User: The target is a DUF2218 domain-containing protein from Alphaproteobacteria.

Target sequence: MLKFSADVQTTSASKYLQQLCKHFAHKVTVDYTPEEARVQFPPGRCLMLADTETLRFHCQADNEKAMPVIKDIIERHLVKFAWREELTFQWVNEIPAEAEEILLSPAFMTAPESNDQKEGAGEQAH

Starting nanobody, numbered sequentially: QVQLVESGGGLVQAEGSLRLSCLVSGDVSRLDLMGWYRQAPGKQREFVARIFGDTMIAYADSVRGRFTISKDNSKKTLYLQMGSLQPEDTAVYYCRLVSPEEYWGQGTQVTVSS

Folding the sequences together gives this model.
């Protein structure tokens, strides 16, 4: 299991997050809002967070062969969507401790994104 | 059991200020991802602000420059300082915690009169 992350500087973070997720939802399981996304790739996972000036990626790959595949999928599509600006990717082989607990949770893809999450609080029993 | 309890809501005149608090109680060791959401009558719940870790903050465009999110880890409390309030800010405000499971508070009513 490999862990890797990148912080991409952009003031369009939410726009790109949503464009990426709309594209990925055709192929894989995605739960997203304009500010937060959870993507279940076949060989790994990604938690995306959109801040005012940064799009943050926190990823796990199942093996060494999967890591470059996940990086490429993210980079190719993000570069395509961000055609008006030059984005810089600096992947590091670590993730913040805050992201690790969420990314590796058994409940990663079972966190609901419904508008009525308050009424569904009792359904969060795991 | 983990519980989130919001407080600090109320009735305020336009251009006024309020400070919301969200107290996290129960067996939670980390406050990794916290945020505020709101729901006005007849509308979908919408994002207001998020803090990830201690420093990674996001705001909805409609509140940027007027609202400030902050957190006190020692008190297990999330705050929302709301300034320059307008009638369109009228809503029930909900606290959210992910650590790693998702938790929601009961909400606190904010009403801004013109």
């Amino acid at each position: 299991m490999l862990k890797f992350s990148a912080d991409v500087q952009t003031t369009s973070a939410s726009k790109y997050l949503q464009q990426l997720c709309k594209h990925f939802a055709h192929k894989v399981t995605v739960d997203y809002t304009p500010e937060e996304a959870r993507v279940q790739f076949p060989p790994g996972r990604c938690l995306m967070l959109a801040d005012t000036e940064t799009l943050r990626f926190h990823c796990q790959a199942d093996n060494e062969k999967a890591m470059p595949v996940i990086k490429d999928i993210i980079e190719r599509h993000l570069v395509k969507f961000a055609w008006r600006e030059e984005l810089t990717f600096q992947w590091v082989n670590e993730i913040p401790a805050e992201a690790e607990e969420i990314l590796l949770s058994p409940a990663f893809m079972t966190a609901p994104e419904s508008n009525d999450q308050k009424e569904g609080a009792g359904e969060q029993a795991h | 059991q983990v519980q989130l309890v919001e407080s600090g809501g109320g009735l305020v005149q336009a251009e006024g200020s309020l400070r919301l608090s969200c107290l996290v109680s129960g067996d939670v060791s980390r406050l990794d991802l916290m945020g505020w959401y709101r729901q006005a009558p007849g509308k979908q719940r919408e994002f207001v602000a998020r803090i990830f870790g201690d420093t990674m903050i996001a705001y909805a465009d409609s509140v940027r420059g007027r609202f400030t999110i902050s957190k006190d880890n020692s008190k297990k409390t999330l705050y929302l300082q709301m300034g320059s309030l307008q009638p369109e800010d009228t809503a029930v405000y909900y606290c959210r915690l992910v650590s790693p499971e998702e938790y929601w508070g009961q909400g606190t009513q904010v009403t801004v009169s013109s």

Expert: All structures and binding effects discussed here are predicted by computation rather than measured in a laboratory.

User: What does p.Ser29Pro do in the nanobody's CDR1?

Expert: The modelled interface deteriorates, so the starting design remains the parent sequence. Neither serine nor proline makes steady contact with the target. Framework Arg64 gains a hydrogen bond to target Thr52, but the contacts do not explain the decline.

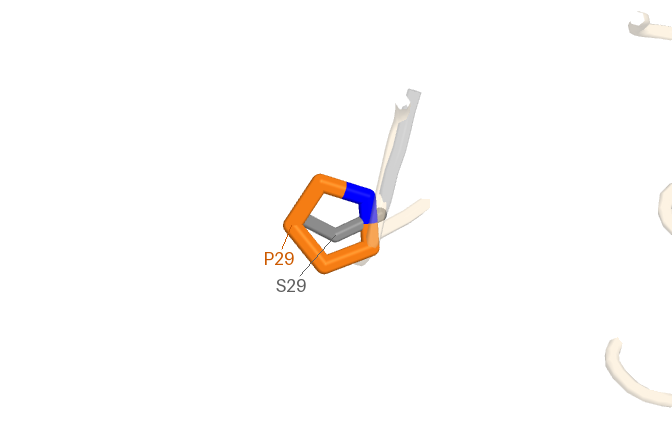
Close-up of p.Ser29Pro, with no target residue near enough to draw; close-ups show old side chains in gray, new ones in orange and target residues in blue. Here and below, any dashes link polar atoms that lie close in one sampled model; the text counts only contacts that most of the models share.

User: What about p.Met56Ser in CDR2?

Expert: This variant is predicted to bind far better and becomes the parent sequence. Methionine only rests against target Arg56, whereas serine keeps that contact and hydrogen-bonds to both Arg56 and Asp51 of the target. A small hydroxyl group probably suits this charged patch better than a long hydrophobic chain. The gain comes even though binder Arg30 stops packing against target Glu101.

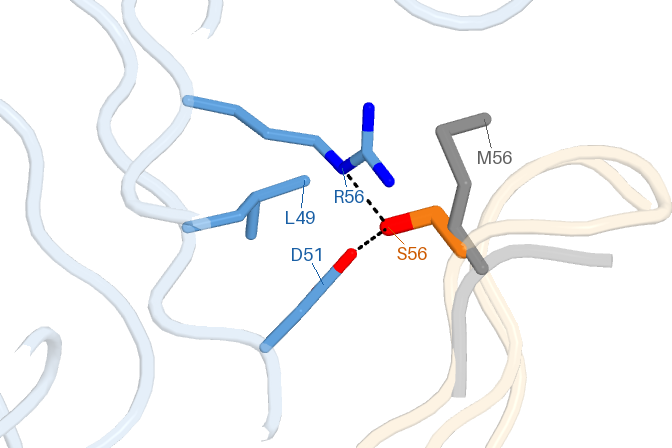
The p.Met56Ser mutation beside target Leu49, Asp51 and Arg56.

User: How does p.Gly53Asp + p.Glu102Ile fare?

Expert: The predicted effect is strongly negative, and no reliable binding arrangement emerges. In the parent sequence, CDR2 Gly53 grazes target Glu98, while CDR3 Glu102 has no lasting contact. Aspartate could crowd or repel the target's glutamate, but the two mutations cannot be judged separately here.

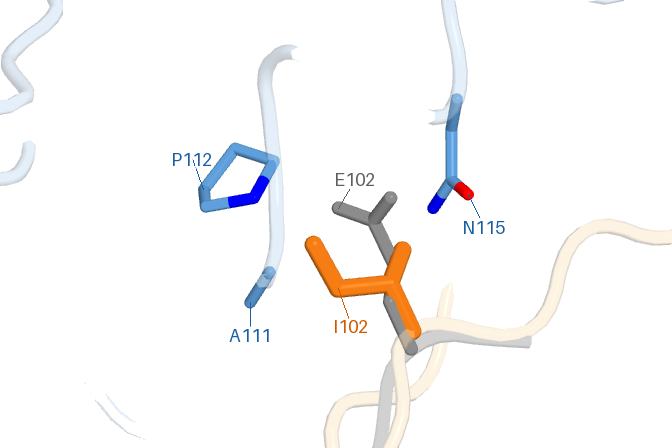
The p.Glu102Ile mutation overlaid on the parent pose, near target Ala111, Pro112 and Asn115.

User: And p.Leu33Phe + p.Phe52Leu?

Expert: The modelled interface deteriorates sharply, leaving the nanobody's placement uncertain. Leu33 in CDR1 normally lies against target Ile102, and Phe52 in CDR2 covers target Leu49, Glu98 and Ala99. The swap keeps both positions hydrophobic, which suggests that shape matters at one or both.

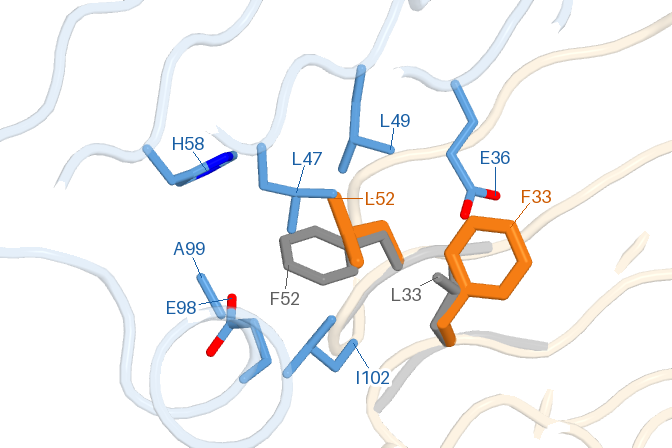
The p.Leu33Phe + p.Phe52Leu pair on the parent pose, with target residues including Leu49, Ala99 and Ile102.

User: What happens with p.Leu33Lys alone?

Expert: It is predicted to bind much worse, with no dependable pose. Lysine puts a charge where leucine meets the nonpolar side chain of target Ile102. Burying that charge is probably costly, even with target glutamates nearby.

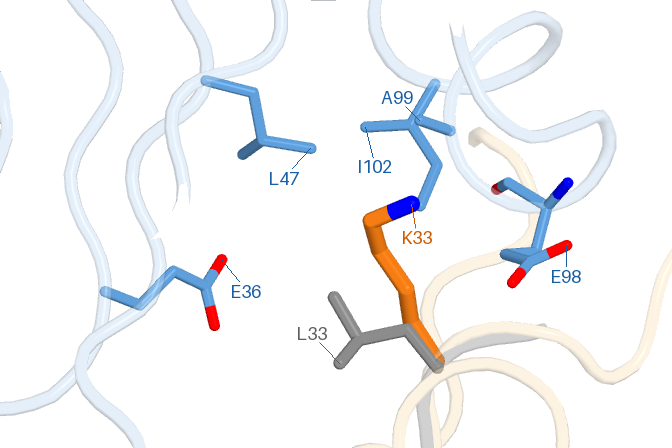
The p.Leu33Lys mutation on the parent pose, near target Glu36, Leu47 and Ile102.

User: What does p.Ser29Pro do now that the parent sequence has Ser56?

Expert: This time the predicted effect is positive, and Pro29 is carried forward. Serine has no steady partner, and proline only brushes target Glu101, which explains little. Proline may stiffen CDR1 usefully, but its opposite result in the first round means any benefit seems to depend on the rest of the design.

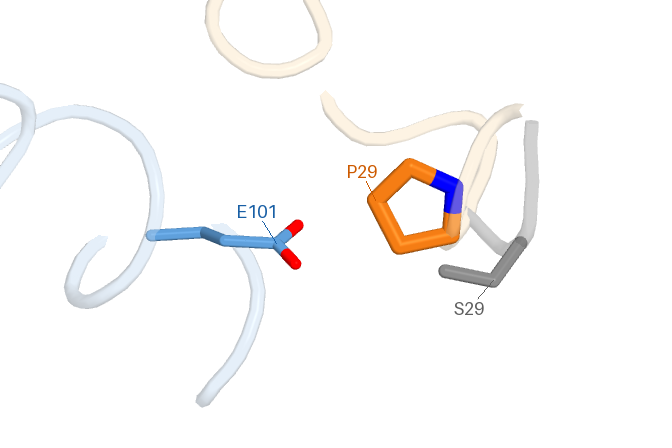
The p.Ser29Pro mutation beside target Glu101.

User: How about p.Phe52His?

Expert: The modelled interface deteriorates severely, and the complex has no trustworthy arrangement. Histidine keeps a flat ring but is smaller and more polar than phenylalanine. It is probably a poor cover for the surface formed by target Leu49, Glu98 and Ala99.

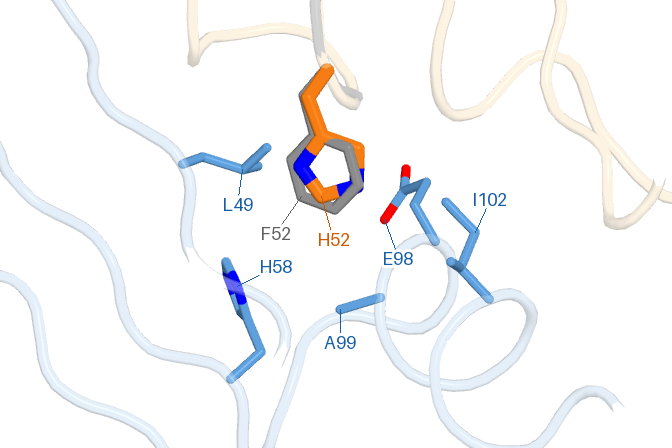
The p.Phe52His mutation on the parent pose, near target Leu49, His58, Glu98 and Ala99.

User: What comes of p.Arg50Trp + p.Phe52Tyr?

Expert: The pair is predicted to bind far worse and cannot be placed with confidence. Arg50 in CDR2 forms a salt bridge with target Asp51, hydrogen-bonds to the backbone of target Glu35 and Ala50, and lies against target Leu49. Tryptophan lacks the charge and could hardly reproduce that network. Tyrosine also adds a hydroxyl at the Phe52 packing site, so either mutation may be responsible.

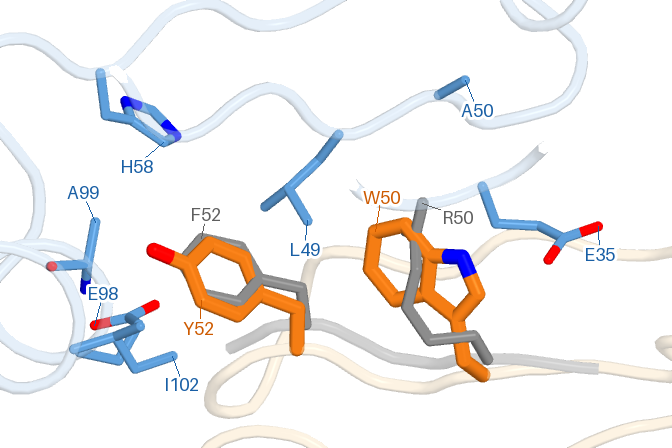
The p.Arg50Trp + p.Phe52Tyr pair with target residues including Glu35, Leu49, Ala50 and Glu98.

User: What about p.Ile57Leu + p.Pro100Leu?

Expert: The predicted effect is negative, so the parent sequence stays. At CDR2 position 57, both side chains only skim target Asp51 and Thr52. In CDR3, Pro100 rests on target Ser105, while Leu100 packs against target Glu101 and hydrogen-bonds to Ser105 through its backbone.

Binder Arg30 and Phe52 gain packing on target Ala97 and His58, respectively, but Arg30 loses a salt bridge with Glu101. That loss may outweigh the additions, though it cannot be assigned to either mutation.

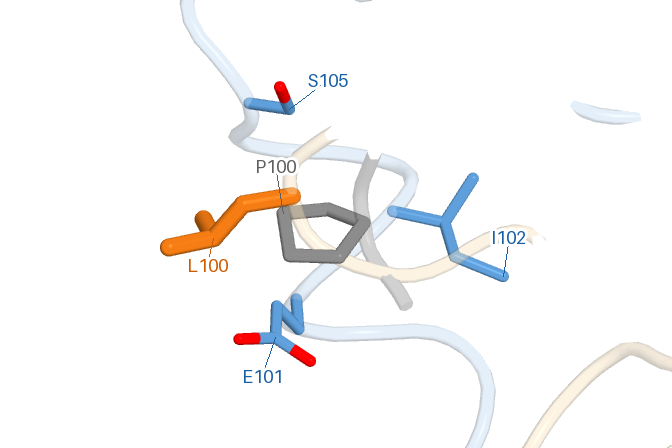
The p.Pro100Leu mutation beside target Glu101, Ile102 and Ser105.

User: How does p.Phe52Trp + p.Tyr59Phe turn out?

Expert: The modelled interface deteriorates greatly, with no credible pose. Tryptophan may be too bulky for the place phenylalanine occupies against target Leu49, Glu98 and Ala99. CDR2 Tyr59 makes only glancing contact with target Thr52, so position 52 is the likelier cause, although this round does not isolate it.

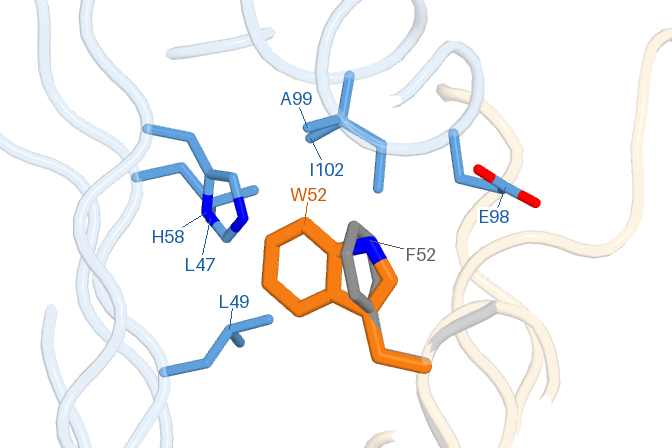
The p.Phe52Trp mutation on the parent pose, near target Leu49, His58, Glu98 and Ala99.

User: And p.Gly53Glu?

Expert: The predicted effect is heavily negative, and the binding arrangement becomes uncertain. Glycine sits just within reach of target Glu98. Glutamate brings both bulk and a matching negative charge, and either could disturb the fit.

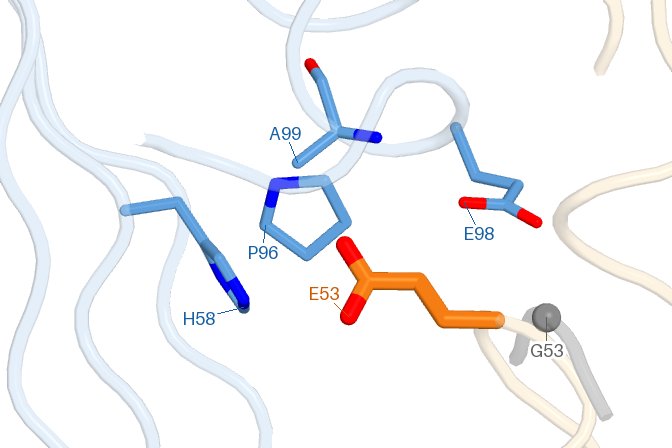
The p.Gly53Glu mutation on the parent pose, near target His58, Pro96, Glu98 and Ala99.

User: What does p.Leu33Phe + p.Arg50Tyr do?

Expert: This variant is predicted to bind much worse, again without a reliable pose. Tyrosine cannot replace arginine's salt bridge to target Asp51, and a rigid phenylalanine may fit poorly where leucine meets target Ile102. Their separate costs are unknown.

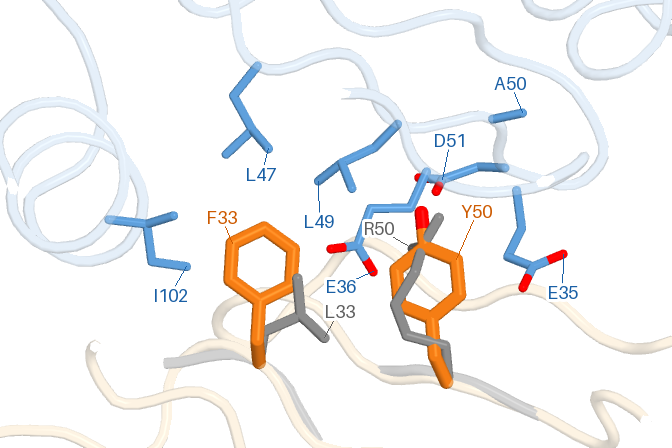
The p.Leu33Phe + p.Arg50Tyr pair on the parent pose, with target residues including Leu49, Asp51 and Ile102.

User: What about p.Leu33Met + p.Pro100Arg?

Expert: The modelled interface improves, and both mutations enter the parent sequence. Met33 keeps leucine's contact with target Ile102 and also reaches target Glu36 and Leu49, plausibly because its uncharged chain is long and flexible. Arg100 trades proline's packing on target Ser105 for a hydrogen bond from its own backbone, so its charge has no evident role.

The nanobody also shifts. Its Arg30 gains packing on target Ala97, its Phe52 reaches target His58 and Pro96, and its Asp32 loses a close like-charge approach to target Glu101. The credit belongs to the pair, since neither mutation is tested alone.

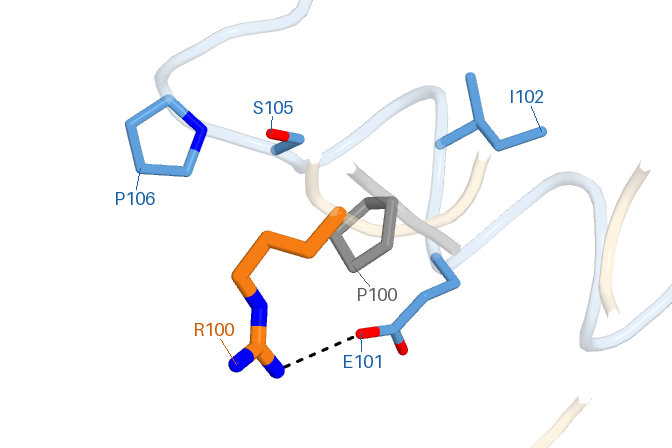
The p.Pro100Arg mutation beside target Glu101, Ile102, Ser105 and Pro106.

User: How does p.Gly53Ile fare?

Expert: It is predicted to bind far worse, and no convincing pose remains. Isoleucine is uncharged, so repulsion from target Glu98 cannot explain every result at this position. More likely there is little room for a side chain, or the loop needs a backbone shape that glycine adopts easily.

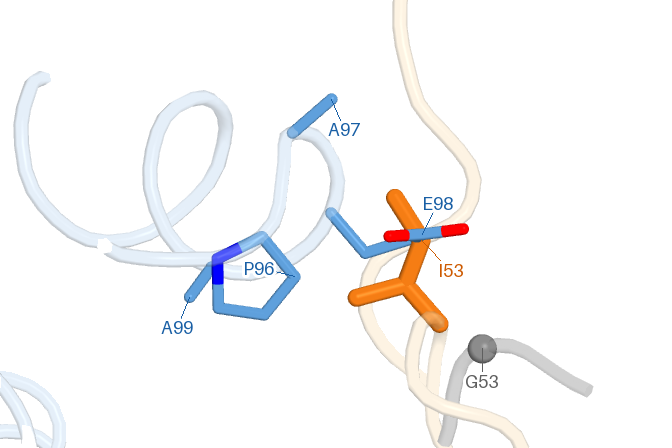
The p.Gly53Ile mutation on the parent pose, near target Pro96, Ala97, Glu98 and Ala99.

User: What happens with p.Asp32Glu in CDR1?

Expert: The predicted effect is about neutral, and Asp32 stays. Both side chains lie against target Glu98 and Glu101, but the longer glutamate brings its charge close to Glu101. Binder Arg30 loses its salt bridge to Glu101 and its packing on target Ala97, and binder Phe52 loses target Pro96. The contacts do not explain why these losses cost so little.

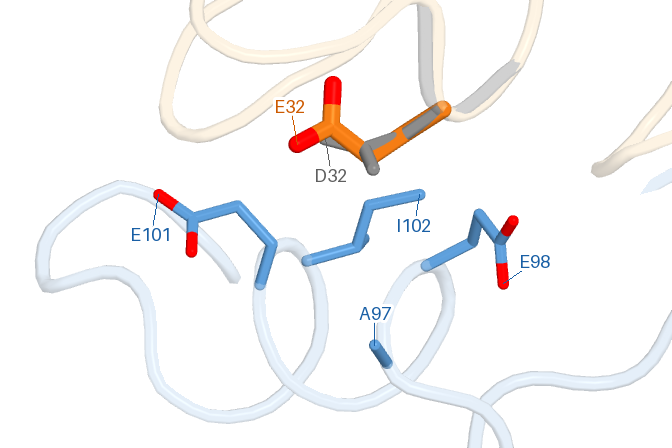
The p.Asp32Glu mutation beside target Ala97, Glu98, Glu101 and Ile102.

User: And p.Glu102Ser?

Expert: The modelled interface deteriorates badly, although neither residue touches the target steadily. Binder Arg96 loses its salt bridge with target Glu36, Met33 loses target Leu49, and Arg30 loses its packing on target Ala97. Binder Arg96 and Trp104 pick up contact with target Glu113. The binder's Glu102 may therefore act indirectly, perhaps by holding CDR3 in position.

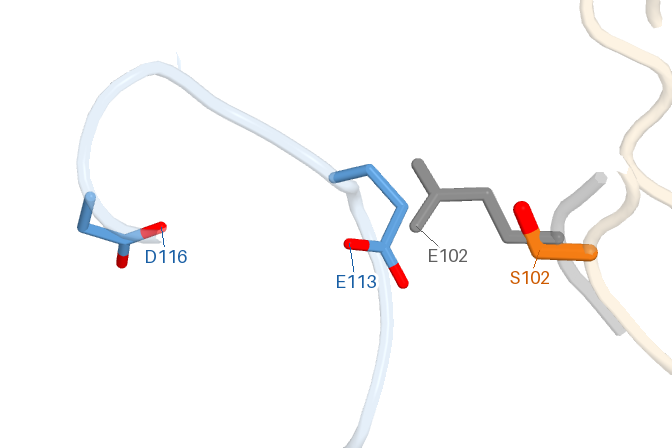
The p.Glu102Ser mutation near target Glu113 and Asp116.

User: What does p.Val98Ala + p.Arg100Pro do in CDR3?

Expert: The predicted effect is strongly negative. Val98 packs against target Ile102, whereas the smaller alanine only grazes target Arg38. Proline, which has no backbone amide hydrogen, returns to resting on target Ser105 without the hydrogen bond.

The pose shifts, adding contacts from binder Ile57, Ala58 and Glu102 to target Thr52, Asp51 and Glu113, respectively. Meanwhile, binder Phe52 loses target His58 and Pro96, and binder Asp32 loses target Glu101. Reduced hydrophobic packing is a plausible cause, but both mutations may contribute.

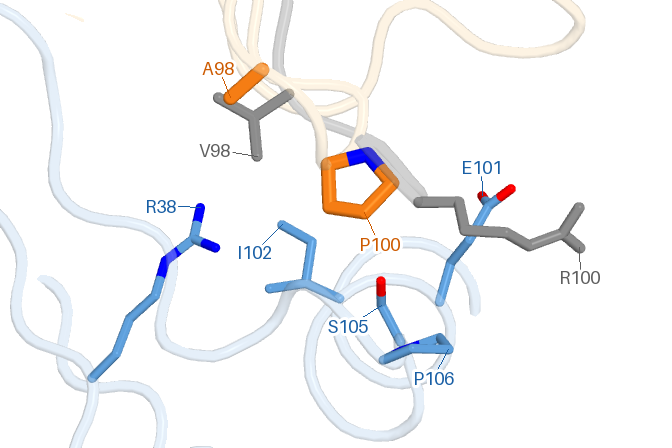
The p.Val98Ala + p.Arg100Pro pair with target residues including Arg38, Ile102 and Ser105.

User: How about p.Asp32Asn?

Expert: It is predicted to bind about as well as the parent sequence, which is retained. Aspartate packs against target Glu98 and Glu101. Asparagine hydrogen-bonds to Glu101 and the Glu98 backbone and packs against Glu98 and target Ile102, while binder Arg30 adds packing on Glu101. A neutral amide looks well suited to this acidic helix, yet the extra bonds bring no clear gain.

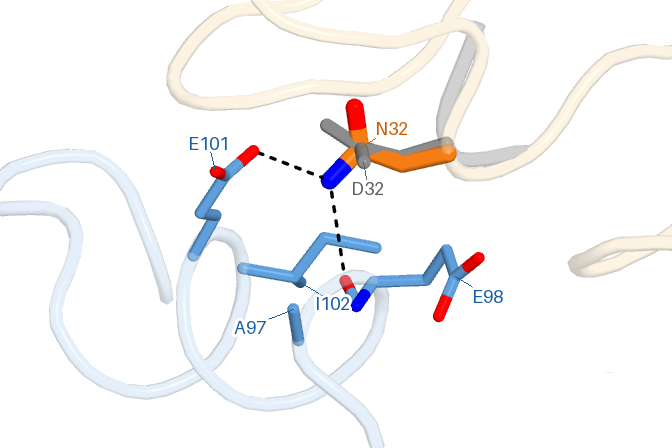
The p.Asp32Asn mutation beside target Ala97, Glu98, Glu101 and Ile102.

User: What comes of p.Arg50His + p.Glu102Asp?

Expert: The modelled interface deteriorates steeply, with no dependable placement. Histidine is shorter than arginine and mostly uncharged, so it probably cannot link target Asp51 with the backbone of target Glu35 and Ala50. Aspartate keeps the charge at binder position 102, which has no steady target contact, but that position is already known to be sensitive in the models. Either mutation could matter.

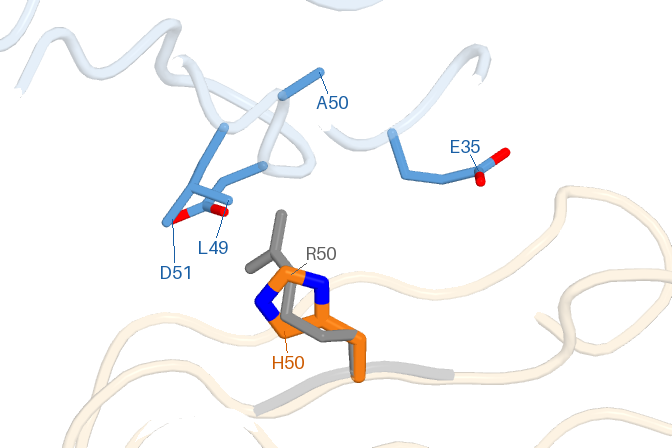
The p.Arg50His mutation on the parent pose, near target Glu35, Leu49, Ala50 and Asp51.

User: Which design is best overall?

Expert: It carries p.Ser29Pro + p.Leu33Met + p.Met56Ser + p.Pro100Arg. It is predicted to bind far better than the starting nanobody, with a confidently modelled interface.

Final sequence: QVQLVESGGGLVQAEGSLRLSCLVSGDVPRLDMMGWYRQAPGKQREFVARIFGDTSIAYADSVRGRFTISKDNSKKTLYLQMGSLQPEDTAVYYCRLVSREEYWGQGTQVTVSS

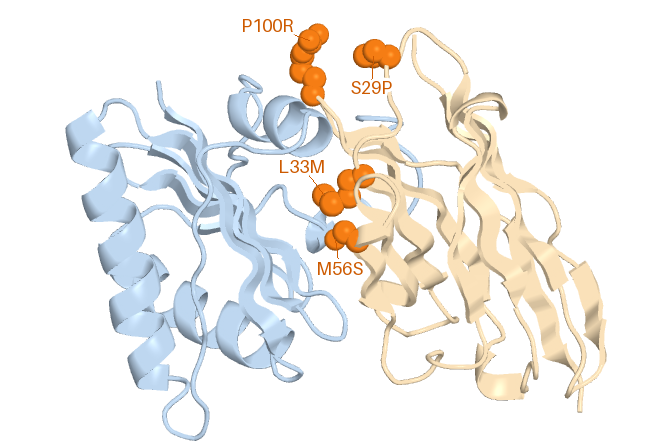
The whole final complex, with the target in pale blue, the binder in pale orange and the side chains that differ from the start as orange spheres.

User: What does this target want from a binder?

Expert: The predictions favor a closely fitted hydrophobic core: binder Phe52 over target Leu49 and Ala99, a flexible nonpolar Met33 reaching target Leu49 and Ile102, and Val98 against Ile102.

Around that core, they favor polar partners. A small Ser56 hydrogen-bonds to target Asp51 and Arg56 and gives the largest gain. Binder Arg30, Arg50 and Arg96 form salt bridges with target Glu101, Asp51 and Glu36, respectively. The backbone at position 100 bonds to target Ser105, although Leu100 shows that this bond does not guarantee an improvement. Position 32 accepts aspartate, glutamate or asparagine, and Pro29 helps only once Ser56 is present.

The predictions argue against lysine at binder position 33, a side chain at 53, replacing Phe52 and changing Glu102, despite its lack of direct contact. They also favor keeping Arg50 and Val98, though these are only ever replaced alongside another mutation.